The surface we are looking at belongs to a bacterial DUF2442 domain-containing protein. On its strands, a leucine, a tyrosine, an alanine and a histidine offer a place for side chains to pack. Acidic residues lie around that patch, and an adjoining loop and helix present arginines.

Here is the target: MTTLTLETEPIVNQVTVTDEKLIVELADGRSLIVPLAWYPRLMHASLEERQNWQILGDGYAIEWVDLDEHIGIEGLLAGRRSGESQRSFERWLATRNTPAD

And here is our starting design, a 92-residue minibinder: SPAEIKRSKELIPILRDLIAQIRAKLEEFIRVKEAGNDQQLVDTLRDQIKALLKDFMKNIREGFQIPGPFLQTFRQLFGQAMALKRQFRAAD

Predicted complex (target, then binder):
Amino acid sequence: MTTLTLETEPIVNQVTVTDEKLIVELADGRSLIVPLAWYPRLMHASLEERQNWQILGDGYAIEWVDLDEHIGIEGLLAGRRSGESQRSFERWLATRNTPAD
Amino acid sequence: SPAEIKRSKELIPILRDLIAQIRAKLEEFIRVKEAGNDQQLVDTLRDQIKALLKDFMKNIREGFQIPGPFLQTFRQLFGQAMALKRQFRAAD
């Protein structure tokens, strides 16, 4: 098994969520574009929820607090998708449809 | 800064302990689910894992500048927690 060695640290600068793509701009000038469908929670989310992201640490991850969703930049470079089971996703959906007290 | 170094040194063992607890709970969660004879315990373990992950993220979300010598350590700890979260969501 070969470990990927990076010449520069991939640091997140900006995030854009469209209806079909997750676009992540890195500090070194690269842009990563992946299908939004890789992340079912983001696919299901409202525009406001999709826009409510924040960068963690010095740029190693992205958090969507409304979705309890996190995407690490190294995982994104490796092509890692959500992997969430249908049952887990449906449990999350049920929670969204119940008003918080 | 000396304050940021002190904060980093204090936080690392806290995060490591949370990761250890999450890993142990996740291993038990998978075993109990595979056995299929104690749904109440499955539900309890699910809630405990979610609470521990929430605590981990609360600690990470604290907005201090991580000093350079600690950056790799925090990235590794975050990666470990996210791997456990992914395993949990795949198994749940």

The binder works mainly through its second and third helices. Its Phe78 rests on the strand patch, while Arg61, Arg75, Lys85 and Arg89 pair with target carboxylates. Every structure and binding effect we will discuss is computed rather than measured. In each round, a script makes substitutions in the best design so far, which we call the template.

## Round 1: I60V and D92E

The binder's Ile60, in helix 2, grazes target Leu56 and Tyr60, and its terminal Asp92 forms a salt bridge with target Arg91. These substitutions leave the predicted hold about as it was.

Val60 packs against the same two residues, and Glu92 keeps the bridge while hydrogen-bonding to target Ser88. Both changes are conservative, which may be why they are tolerated. We keep the template.

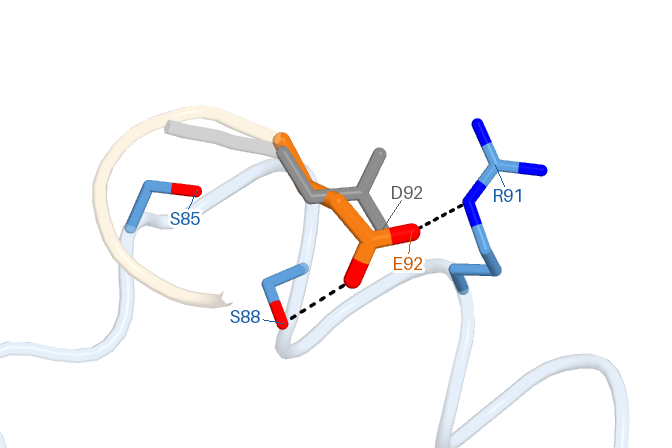
D92E beside target Ser85, Ser88 and Arg91, with the old side chain gray, the new one orange and the target blue. Here and below, any dashes link polar atoms that lie close in one sampled model; the text goes by what most predictions agree on, which may be fewer bonds.

## Round 2: R46T and F78M

Arg46, in binder helix 2, lies against target Arg91 despite their like charges. Phe78, in helix 3, covers target Leu56, Tyr60 and Ala61. With these substitutions, affinity is expected to decrease.

Thr46 has no lasting contact. Met78 still reaches the patch, but the binder shifts, and its Arg61 loses a salt bridge to target Glu63. A flexible methionine may seat less well than a ring, though either change could be responsible.

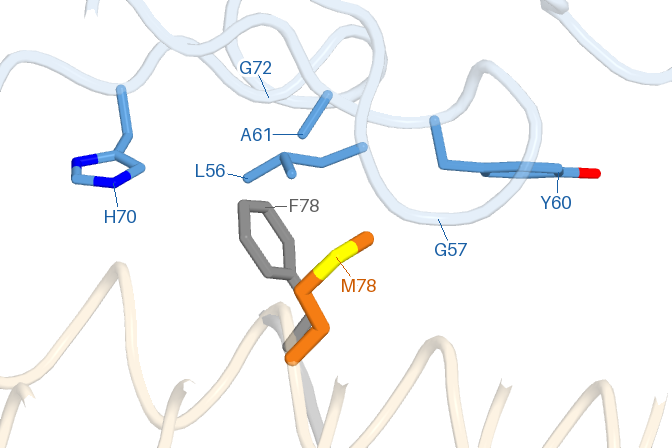
F78M among target Leu56, Gly57, Tyr60, Ala61, His70 and Gly72.

## Round 3: K33R and R75E

Lys33, in binder helix 1, sits near target Arg87. Arg75, in helix 3, pairs with target Glu9 and leans on Tyr60. The prediction is that this variant binds much the same.

Arg33 makes no steady contact, and Glu75 gives up the salt bridge but stays on Tyr60. Binder Phe64 now meets target Leu56 and Gly57, perhaps compensating. The Glu9 bridge looks dispensable here.

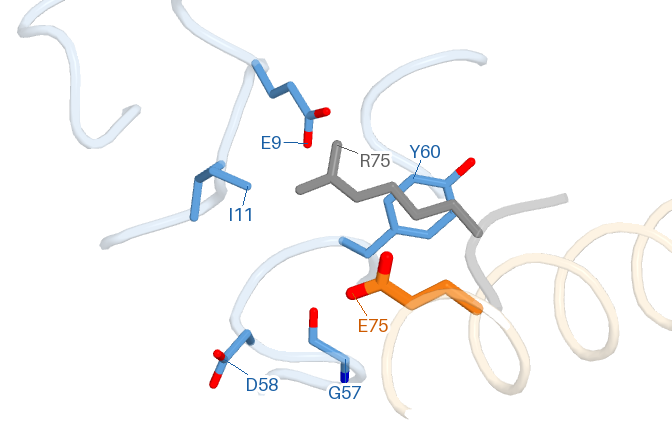
R75E near target Glu9, Gly57, Asp58 and Tyr60.

## Round 4: F78S, K85T and D92Q

Binder Phe78 covers the strand patch, and Asp92 pairs with target Arg91. Lys85, in helix 3, bonds to target Asp68 and His70. If all three are replaced, the template is predicted to remain the better binder.

Neither Ser78 nor Thr85 keeps a contact, and binder Arg89 loses its salt bridge to Asp68. Gln92 hydrogen-bonds to Arg91. Serine and threonine are probably too short to reach, but we cannot divide the cost among the three.

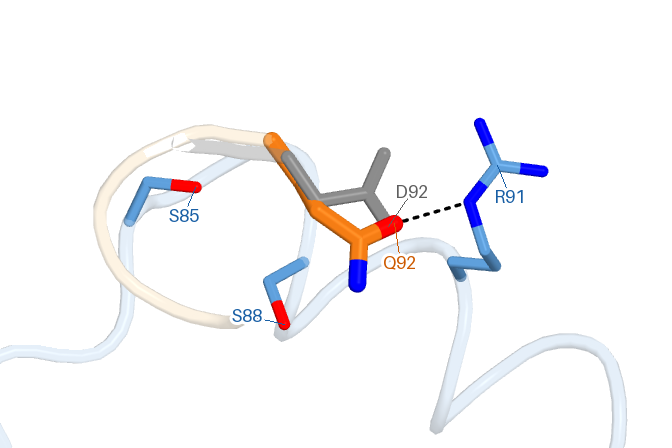
D92Q beside target Ser85, Ser88 and Arg91.

## Round 5: K25H and E34K

Now to binder helix 1, where neither Lys25 nor Glu34 has a steady partner on the target. Changing them leaves the modelled hold essentially unchanged.

His25 and Lys34 also stay off the target. Elsewhere, binder Arg75 gains a salt bridge to target Glu74, with no evident benefit.

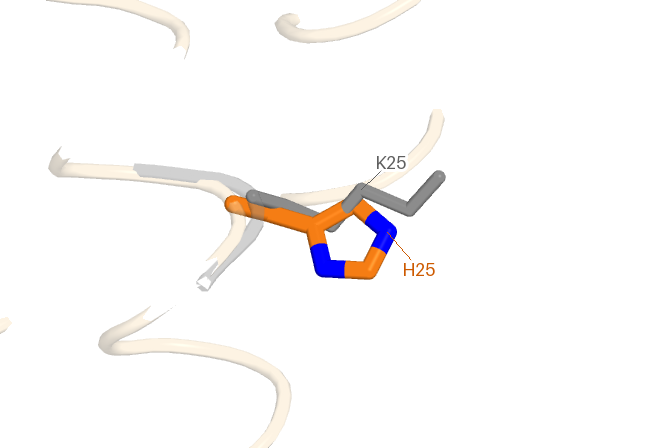
K25H, with no target residue close enough to draw.

## Round 6: D17S and R75F

Asp17, in binder helix 1, is off the interface, while Arg75 touches target Glu9 and Tyr60. With this pair replaced, computed affinity stays about level.

Ser17 finds no partner. Phe75 packs against target Gly57 and Tyr60, and binder Phe64 and Phe78 add packing of their own. Nonpolar contact may make up for the missing salt bridge. The template stands.

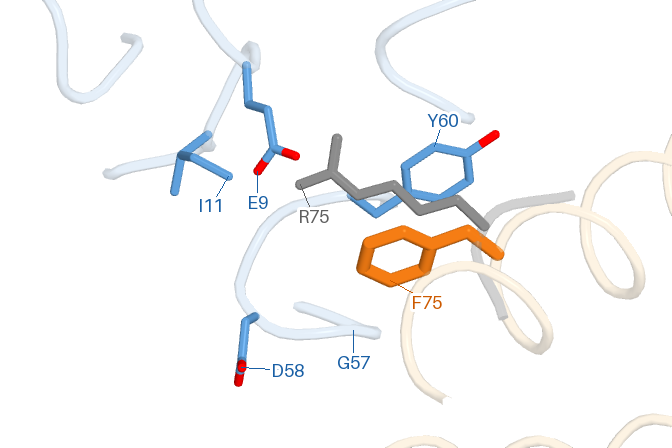
R75F near target Glu9, Gly57, Asp58 and Tyr60.

## Round 7: R61Y and R86Q

Arg61, in binder helix 2, forms a salt bridge with target Glu63, and Arg86, in helix 3, lies against target Arg80. These substitutions are predicted to make the design bind worse.

Tyr61 touches target Leu56 and hydrogen-bonds to Glu63, while Gln86 bonds to the backbone of target Arg81. Removing a like-charge pairing ought to help, so I suspect the lost salt bridge, although it is not tested alone.

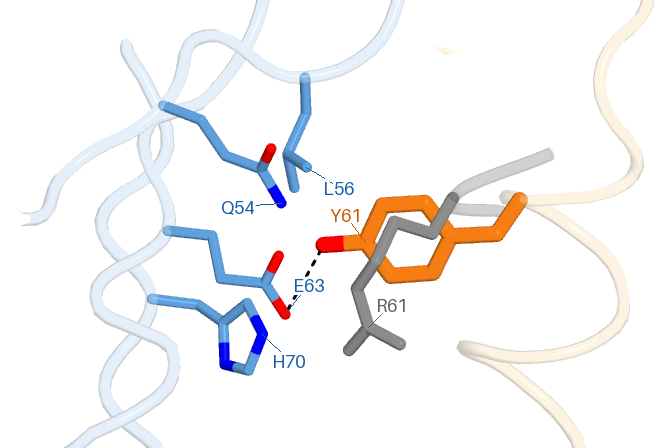
R61Y among target Gln54, Leu56, Glu63 and His70.

## Round 8: P2K and T73E

Pro2 is at the start of binder helix 1, Thr73 is in helix 3, and neither steadily touches the target. With both replaced, the template is outperformed in the prediction, so we carry both forward.

Lys2 and Glu73 make no steady target contact either, so contacts do not explain the gain. Glutamate generally suits a helix better than threonine, but that is only a possible reason.

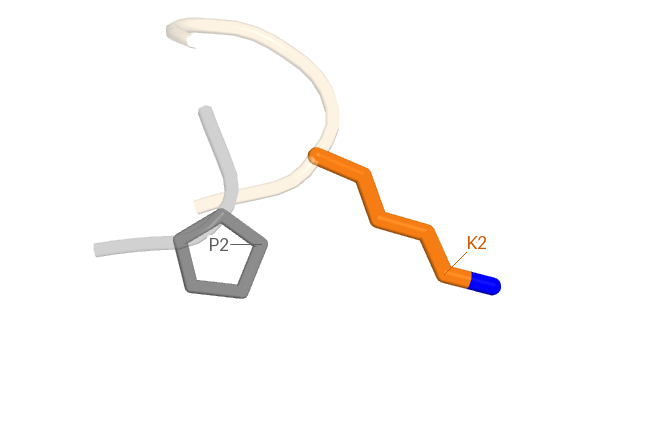
P2K, with no target residue close enough to draw.

## Round 9: D17S and E34K

Binder Asp17 and Glu34 both lie in helix 1, off the interface. Substituting them together leaves the predicted hold tighter, and this becomes our template.

Ser17 and Lys34 remain out of contact. Binder Leu71 picks up target Gly57, and Arg75 loses a salt bridge to target Asp58, which offers no clear explanation. Notice that each substitution has already appeared without a gain, with a different partner and on an earlier template.

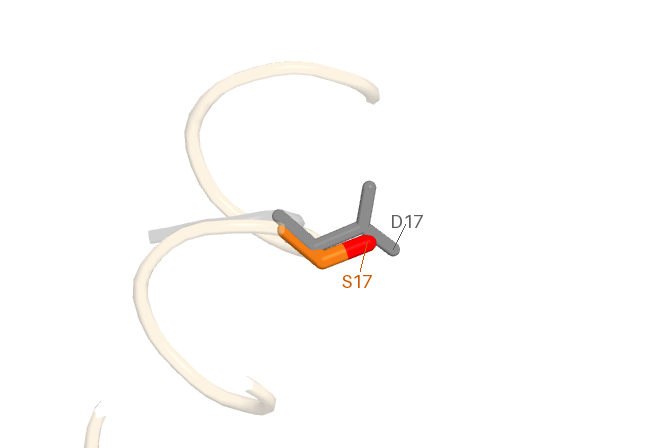
D17S, with no target residue close enough to draw.

## Round 10: R61S, R75N and D92T

Binder Arg61, Arg75 and Asp92 form salt bridges with target Glu63, Glu9 and Arg91, respectively. Arg75 also bonds to the target backbone at Gly57 and Asp58. With these substitutions, affinity is expected to fall sharply.

All three bridges disappear. Ser61 only brushes target Leu56, Asn75 rests on Tyr60, and Thr92 bonds to Ser88. Binder Phe64 and Leu71 lose packing too. The interface can spare the Glu9 bridge, but apparently not all these contacts at once.

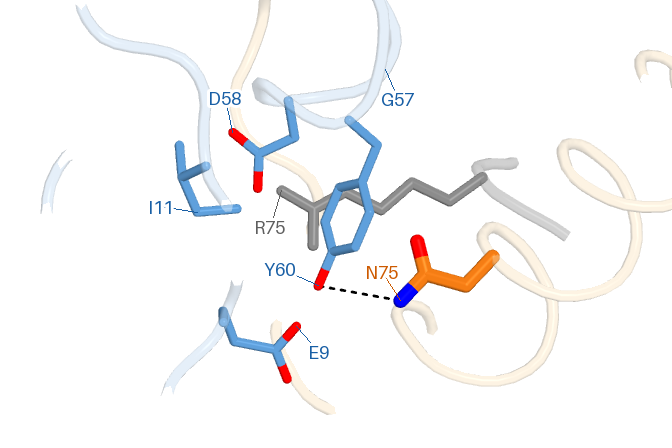
R75N near target Glu9, Gly57, Asp58 and Tyr60.

## Round 11: D38N, D55E and G79D

Asp38 is in a binder loop, Asp55 in helix 2 and Gly79 in helix 3, all without steady target contacts. The variant is predicted to bind better, and all three substitutions enter the template.

Only Asp79 reaches the target, packing against Tyr60 and hydrogen-bonding to it, despite the nearby negative charge of target Glu74. Replacing glycine may also steady the helix. That makes G79D a plausible source of the gain, though we never see it alone.

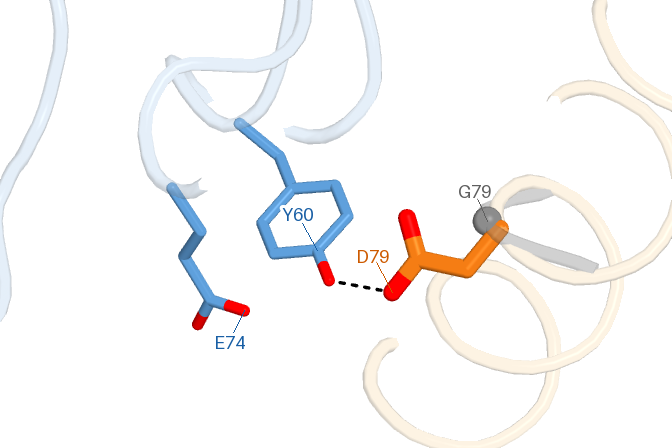
G79D beside target Tyr60 and Glu74.

## Round 12: F78R and D92S

Binder Phe78 now covers target Leu56, Tyr60, Ala61 and His70, and Asp92 still pairs with Arg91. If these substitutions go ahead, the template is expected to be the stronger binder.

Arg78 forms salt bridges with target Glu9 and Asp58, but keeps only Tyr60 from the patch. Ser92 holds Arg91 through a hydrogen bond. The new charge pairs seemingly cannot repay the lost packing and terminal salt bridge.

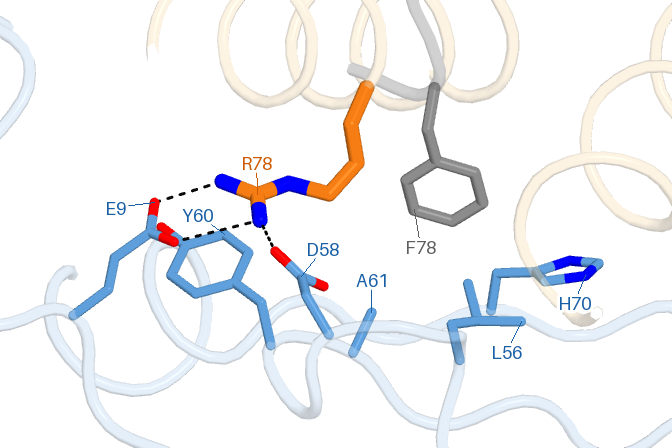
F78R among target Glu9, Leu56, Asp58, Tyr60, Ala61 and His70.

## Round 13: P13V, A83K and Q87K

Pro13, in binder helix 1, and Ala83 and Gln87, in helix 3, have no regular target partners. Replacing them leaves the computed hold about where it was.

The new residues find none either, so the added positive charge seems to go unused.

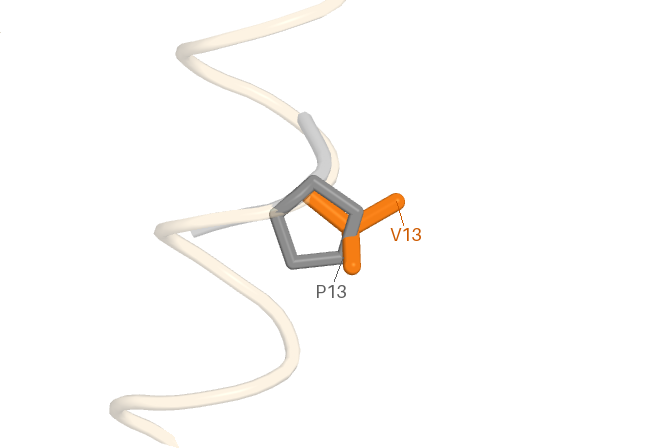
P13V, with no target residue close enough to draw.

## Round 14: Q40K and Q87E

Binder Gln40, in helix 2, is off the interface, as is Gln87. With these substitutions, affinity is predicted to stay put.

Neither Lys40 nor Glu87 engages the target. Position 87 appears to accept either charge, presumably because it has no partner there to satisfy.

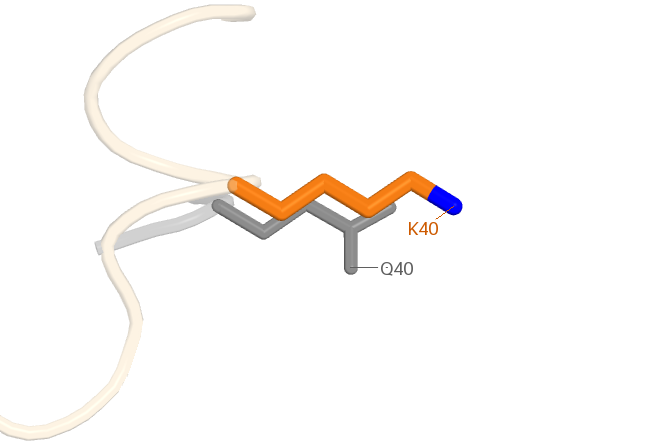
Q40K, with no target residue close enough to draw.

## Round 15: K6A, Q65K and I66L

Lys6 is in binder helix 1, Gln65 ends helix 2, and Ile66 follows in the loop. None has a lasting target contact. The modelled result is a design that binds about equally well.

Their replacements also stay clear of the target, which probably explains the tolerance. We keep the template.

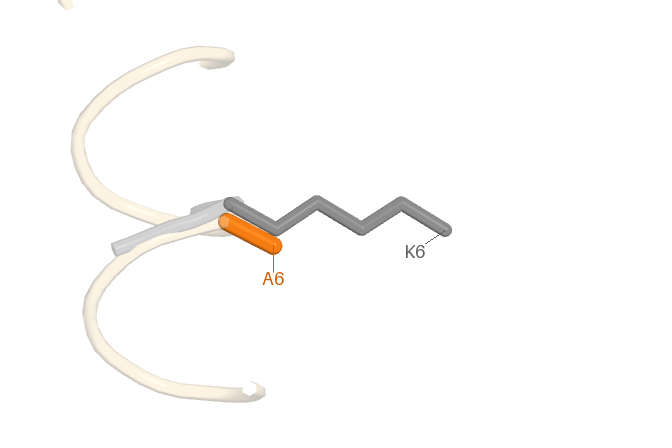
K6A, with no target residue close enough to draw.

## Round 16: Q65P, Q72K and R75Y

Binder Gln65 has no partner, and Gln72, in helix 3, just grazes target Glu9. Arg75 engages target Glu9, Tyr60 and the backbone of Gly57. With all three changed, the template comes out ahead in predicted binding.

Tyr75 keeps Gly57 and Tyr60 but loses Glu9, Lys72 makes no steady contact, and Pro65 brushes target Asp58. Binder Phe64 leaves target Leu56, and Leu71 leaves Gly57 and Asp58. Since glutamate and phenylalanine are tolerated at 75, proline may be disturbing the helix end, though the effects are not separated.

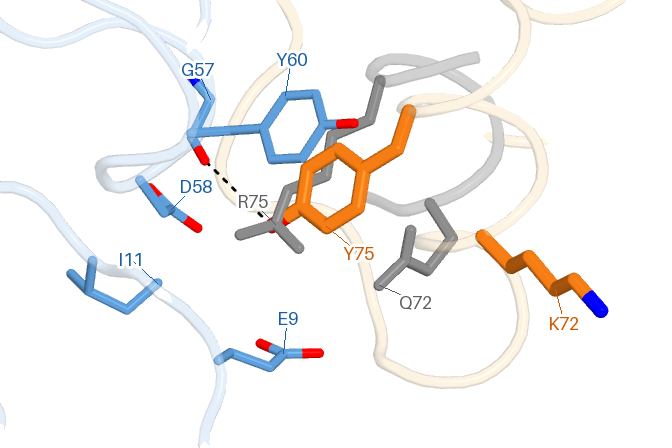
R75Y and Q72K near target Glu9, Gly57, Asp58 and Tyr60.

## Round 17: M57N and F78W

Met57, in binder helix 2, rests on target His70, and Phe78 covers the strand patch. These substitutions leave the predicted hold much as it was, so neither is kept.

Asn57 only skims target Asp68 and His70. Trp78 loses Leu56, keeps Tyr60, Ala61 and His70, and adds Gly72. Another aromatic ring seems able to serve here, although the two changes could offset each other.

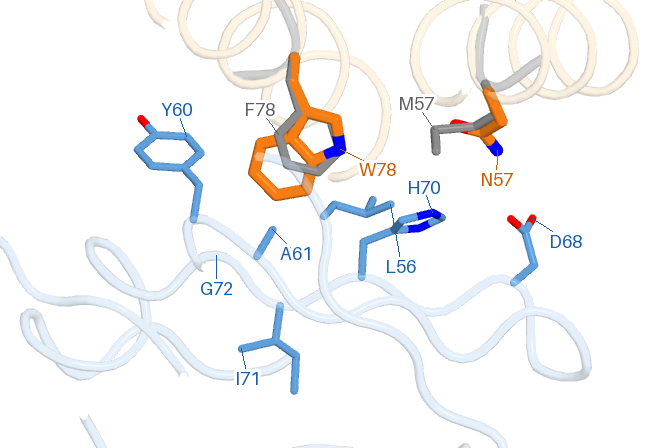
F78W and M57N among target Leu56, Tyr60, Ala61, Asp68, His70 and Gly72.

## The resulting design

The best design is the template from round 11, carrying P2K, D17S, E34K, D38N, D55E, T73E and G79D. It is predicted to bind far better than the start, and its interface is modelled with confidence. Of the new residues, only Asp79 steadily touches the target, so contacts leave much of the gain unexplained.

Here is its sequence: SKAEIKRSKELIPILRSLIAQIRAKLEEFIRVKKAGNNQQLVDTLRDQIKALLKEFMKNIREGFQIPGPFLQEFRQLFDQAMALKRQFRAAD

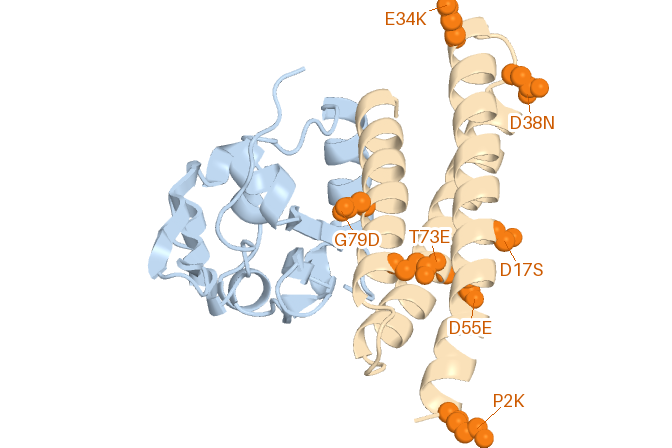
The final complex, with the target pale blue, the binder pale orange and the substituted side chains as orange spheres.

So what does this target want? Because substitutions always come in groups, our answers are inferences. The predictions favor an aromatic ring at binder position 78, over target Tyr60, Ala61 and His70. They favor arginine at 61, facing target Glu63, an acidic residue at 92, facing Arg91, and probably aspartate at 79, bonded to Tyr60. The best design also keeps Lys85 on target Asp68 and Arg89 on Asp68 and Glu69, though Arg89 is never varied. Binder position 75 is more permissive, accepting glutamate or phenylalanine against Tyr60.

The predictions disfavor small, flexible or charged replacements at binder position 78, and possibly a short side chain at 85 or proline at 65. Above all, they argue against giving up the salt bridges at 61, 75 and 92 together.